Side chain substitutions in a minibinder against an Acinetobacter lipoprotein

An exposed loop tryptophan marked one edge of the site on the target, a lipoprotein from Acinetobacter. Beside it lay a sheet bearing tyrosine, methionine and leucine side chains, bordered by loops rich in polar residues. Every structure described here, and every gain, loss or absence of change, was estimated by computation rather than measured.

Target sequence: MKKLIFAGLCLSLSTLACAGAKESLVGKRLVLDLPDTECAGLSFAKNGKDAAMYAEMGQCQDPLPLRVKWLDDKTFILIEKVRTNNISPPRSYLYKVQSVNQHYVKLTQIWTGWGDSKDDTLGYYFK

Starting sequence of the 64-residue binder: SVTIEVLGIDDEEAKEAAEKLERLVNRYGLSRPTIDQLISLLRHKLRRQLGYSDEDYEIKVTPN

The binder laid its second helix across the target's sheet, beginning beside that tryptophan, W111, while its first helix met the loops around target L34 and M57. Each step was compared with the reference, the best design up to that point.

The first step changed L to W at position 24, in the first helix, where leucine had only grazed target L34 and T37. This was predicted to impair binding. The tryptophan reached target L32, L34, A40 and E56, but binder K20 lost its hydrogen bond to the E56 backbone. The ring may have won its contacts by displacing its neighbours.

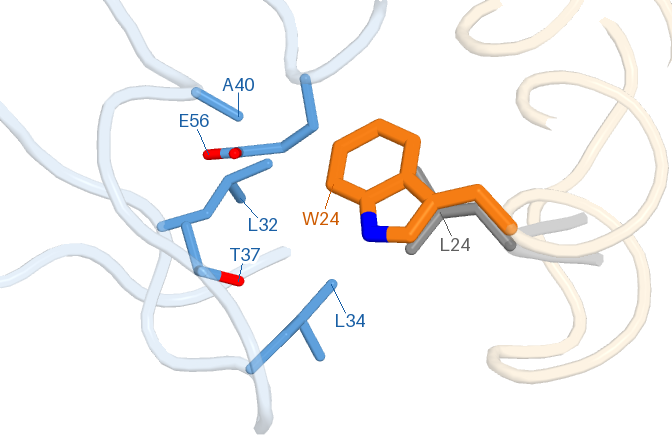
L to W at position 24 near target L32, L34 and E56, with the old side chain gray, the new one orange and target residues blue. Here and below, any dashes link polar atoms that lie close in one sampled model; only those that persist from model to model count as bonds in the text.

Next came L to V at position 30, a loop residue between the helices that rested on target L122. Predicted affinity was lower. Valine only brushed target D120 and L122, and was probably too short to preserve the hydrophobic contact.

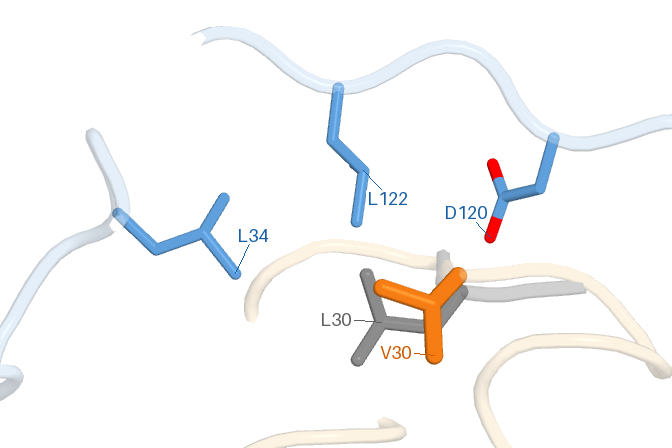
L to V at position 30, beside target L34, D120 and L122.

In the second helix, Q to M at position 37 replaced a glutamine that lay against target M53 and Y93 and hydrogen bonded to Y95 and Q109. The substitution was predicted to be tolerated, and the reference stayed as it was. Methionine kept the packing without the hydrogen bonds, suggesting that burying a nonpolar side chain could offset their loss.

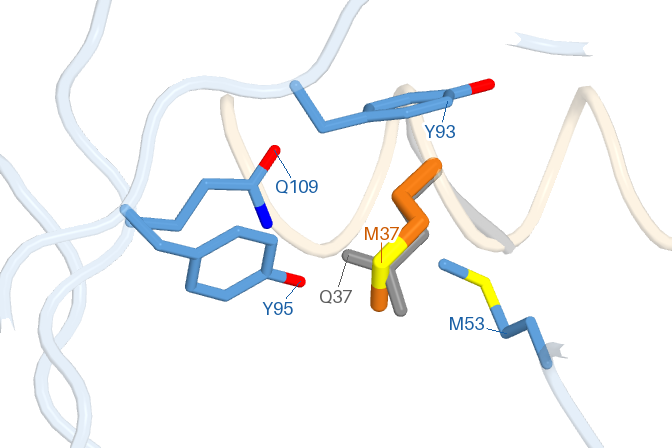
Q to M at position 37, among target M53, Y93, Y95 and Q109.

Farther along that helix, R to E at position 43 reversed the charge of a residue touching target T84. Predicted affinity was about the same, and arginine was retained. Glutamate formed a salt bridge with target R91, while binder D36 lost contact with target W111, so gains and losses may have cancelled.

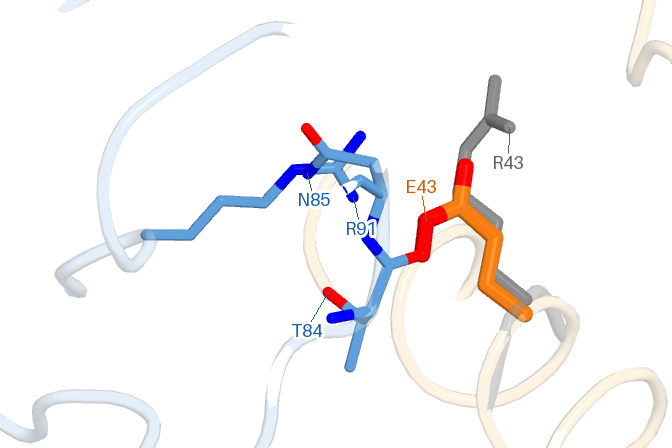
R to E at position 43, near target T84, N85 and R91.

The following step combined Y to S at position 28 with S to A at position 40. The tyrosine, in the first helix, had covered target L34 and P35, and the serine, in the second, had hydrogen bonded to target E80 and Y93. The pair was predicted to be advantageous and entered the reference. S28 still touched target L34, A40 sat lightly against target E80, T84, R91 and Y93, and binder L24 and R27 settled onto L34 and P35, respectively. Smaller side chains may have let the helices seat better, but neither substitution could be credited alone.

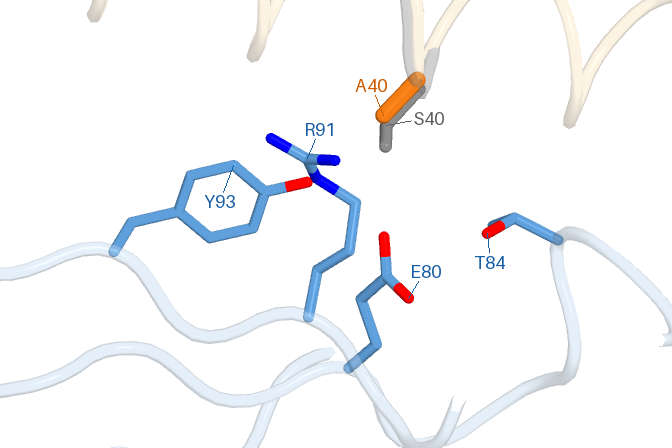
S to A at position 40, facing target E80, T84, R91 and Y93.

H to R at position 44 altered a second-helix residue lying against target L64 and T84. The variant performed much like the reference in silico and was not adopted. Arginine kept the L64 contact, formed a salt bridge with target D62 and bonded to the backbone of D62 and P63. Contacts lost elsewhere, with target M57 and R83, perhaps balanced these gains.

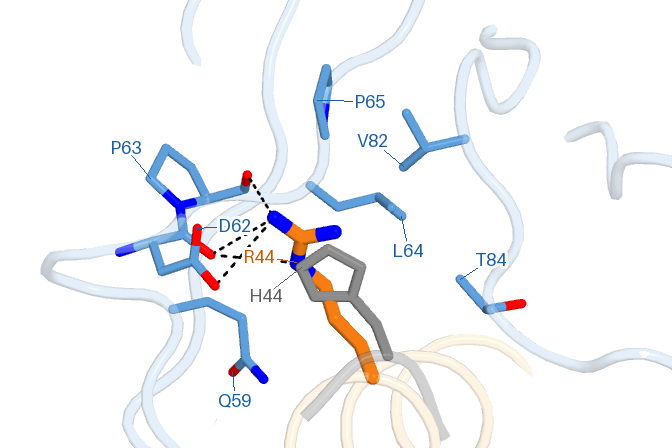
H to R at position 44, near target D62, P63, L64 and T84.

A to L at position 40 then enlarged the alanine that just reached target E80, T84, R91 and Y93. This was predicted to be severely damaging. Leucine pressed against target L64, E80 and Y93, while the first helix lost contacts with target M57 and P35. Bulk here probably shifted the binder out of its preferred seat.

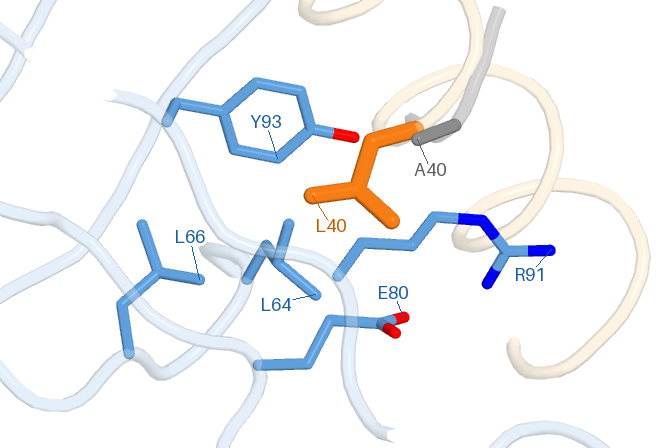
A to L at position 40, among target L64, E80, R91 and Y93.

Two second-helix substitutions followed together, R to Y at position 32 and L to M at position 41. The arginine had touched target W111 and S117, and the leucine target M53, Q59 and L64. The variant underperformed in silico. Y32 retained only W111, whereas M41 added target Y54 and A55, and binder Q49 lost a hydrogen bond to target D62. Either substitution could have been responsible.

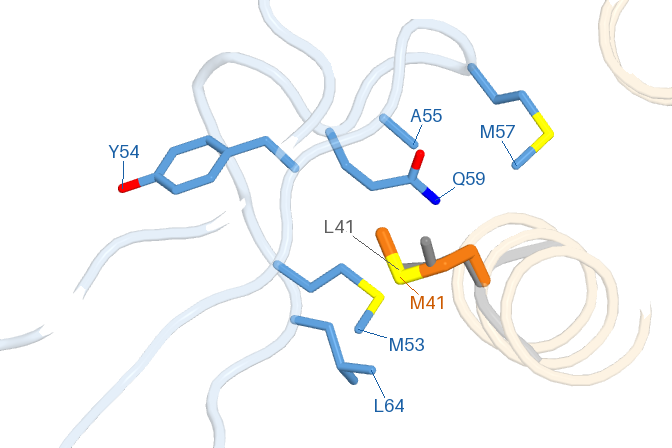
L to M at position 41, beside target M53, Y54, A55, Q59 and L64.

Near the start of the second helix, P to V at position 33 replaced a proline nestled against target Q109, W111, D119 and D120. Predicted affinity was higher, and valine was carried forward. It touched Q109, W111 and D120 without gaining a partner, so the contacts did not explain the result. Its branched, nonpolar shape may simply have fitted better beside the tryptophan.

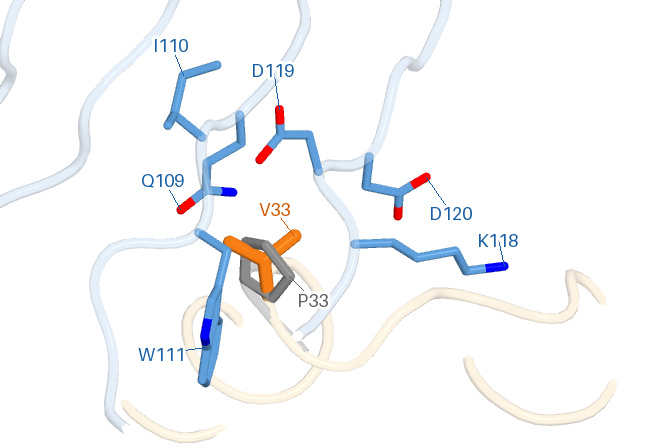
P to V at position 33, beside target Q109, W111, D119 and D120.

R to E at position 43 was then tried on this reference, in which the arginine had no lasting contact with the target. It was predicted to improve binding and was kept. Glutamate again paired with target R91, and now binder H44 bonded to target Q59 and binder R48 met target V82, although binder K45 let go of target M57. The value of the salt bridge apparently depended on the surrounding interface.

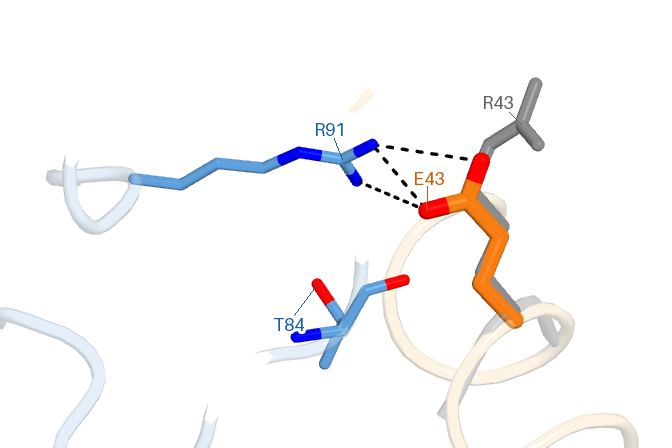
R to E at position 43, beside target T84 and R91.

Q to K at position 49, late in the second helix, replaced an amide that hydrogen bonded to target D62 and the backbone of G58. The substitution was predicted to be damaging. Lysine scarcely reached D62, suggesting that a complementary charge was a poor exchange for well-placed hydrogen bonds.

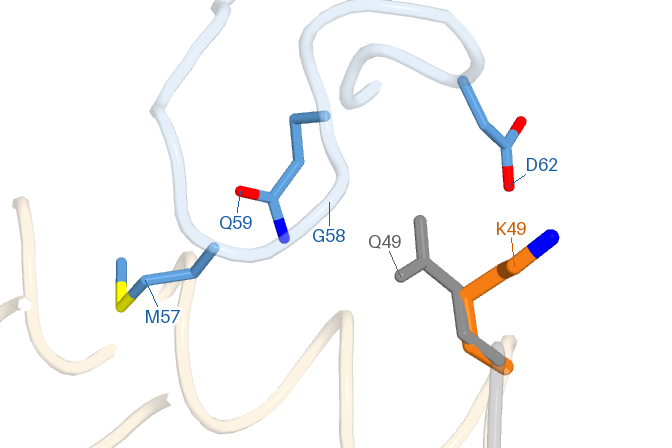
Q to K at position 49, near target G58 and D62.

In the loop beyond, D to S at position 54 shortened a residue that touched target N85 and hydrogen bonded to N86. This was predicted to be tolerated, though aspartate stayed in the reference. Serine made no persistent contact, so these peripheral interactions probably contributed little.

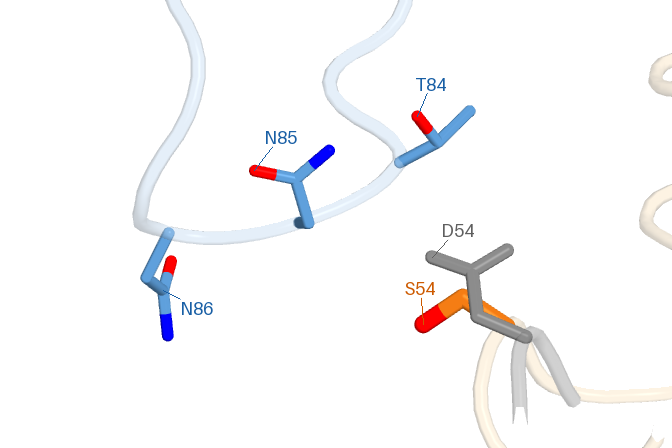
D to S at position 54, near target T84, N85 and N86.

L to W at position 24 recurred, with the leucine now seated on target L34 and T37. Predicted affinity was far lower. Tryptophan again reached target L32, L34, A40 and E56 and also bonded to T37, but binder A17, K20 and R27 lost their respective contacts with target M57, E56 and P35. As before, the ring seemed to disturb the first helix.

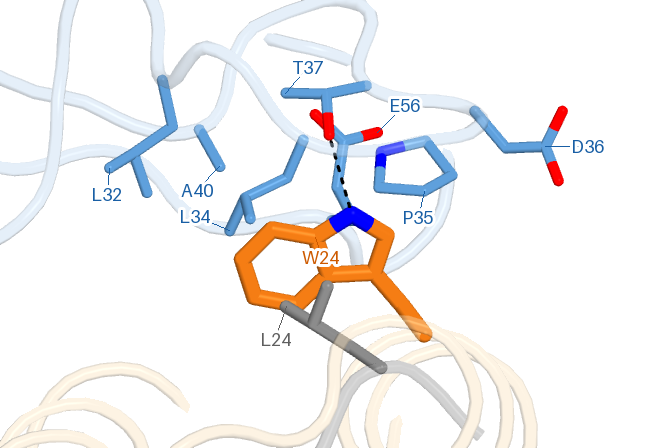
L to W at position 24, among target L32, L34, T37, A40 and E56.

One turn earlier, L to A at position 21 trimmed a side chain resting on target M57. The variant outperformed the reference in silico and replaced it. Alanine still touched M57, and binder L38 took over from L42 against that methionine. Binder K20 also leaned onto target E56, and binder S31 gained a hydrogen bond to target D120. The smaller residue may have made room for M57 between the helices.

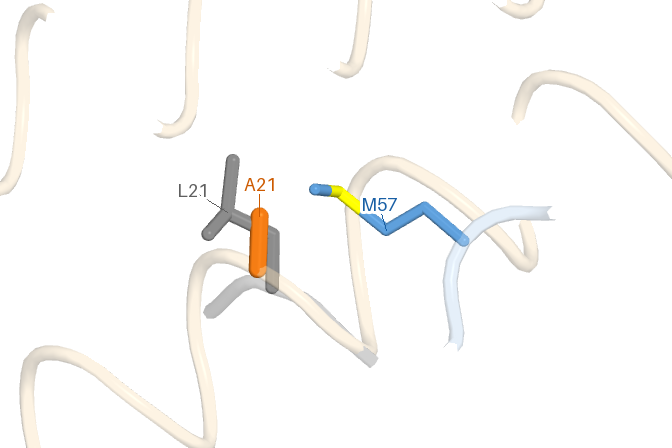
L to A at position 21, beside target M57.

E to L at position 43 exchanged the glutamate, which paired with target R91 and bonded to N85, for a nonpolar residue. This was predicted to impair binding. Leucine merely skimmed target T84, consistent with this polar patch favoring a carboxylate in the current design.

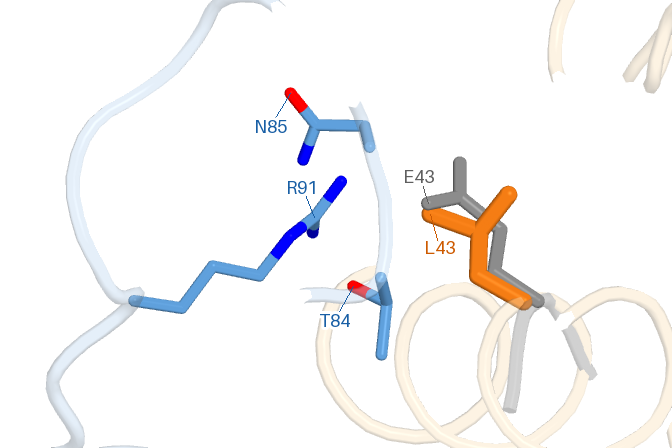
E to L at position 43, near target T84, N85 and R91.

V to N at position 33 placed an amide where valine had met target Q109, W111, D119 and D120. The variant underperformed in silico. Asparagine stayed against W111 and hydrogen bonded to D120 and the Q109 backbone, but binder L24 and S28 withdrew from target L34. The new bonds probably did not repay that loss and the cost of stripping water from the amide.

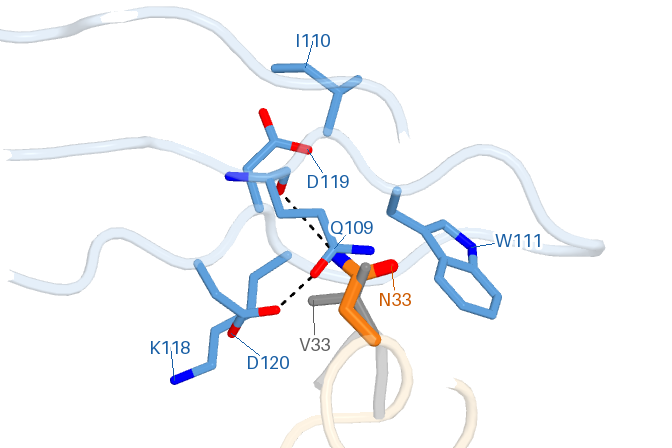
V to N at position 33, beside target Q109, W111 and D120.

The best design overall carried L to A at position 21, Y to S at position 28, P to V at position 33, S to A at position 40 and R to E at position 43. It far outperformed the starting design in silico, and its interface was modelled with confidence.

Final sequence: SVTIEVLGIDDEEAKEAAEKAERLVNRSGLSRVTIDQLIALLEHKLRRQLGYSDEDYEIKVTPN

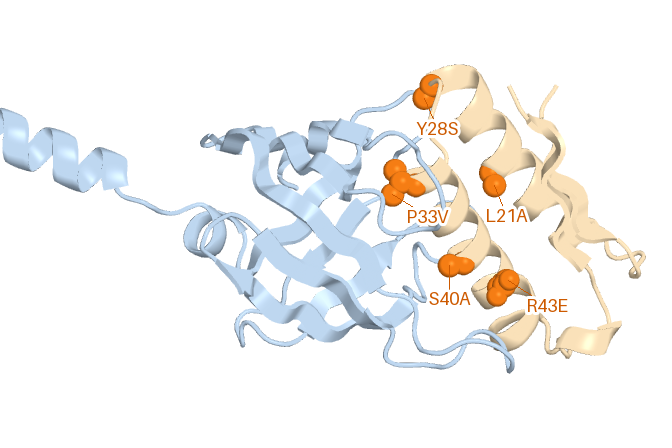
The final complex, with the target pale blue, the binder pale orange and side chains that differ from the start shown as orange spheres.

The predictions favored a binder whose second helix carried the interface, with a compact nonpolar valine at 33 beside target W111, glutamine or methionine at 37 over target M53 and Y93, a small residue at 40 and, less certainly, leucine at 41. Around this core they favored glutamate at 43 facing target R91, glutamine at 49 bonding to target G58 and D62, and leucine at 30 reaching target L122. The first helix did best with modest side chains: alanine at 21 against target M57, leucine at 24 and serine at 28, the last introduced only alongside alanine at 40. The predictions disfavored tryptophan at 24 and leucine at 40 most strongly, and also valine at 30, asparagine at 33, leucine at 43 and lysine at 49. Added contacts at one position were seldom predicted to help when they came with bulk that unsettled the rest of the interface.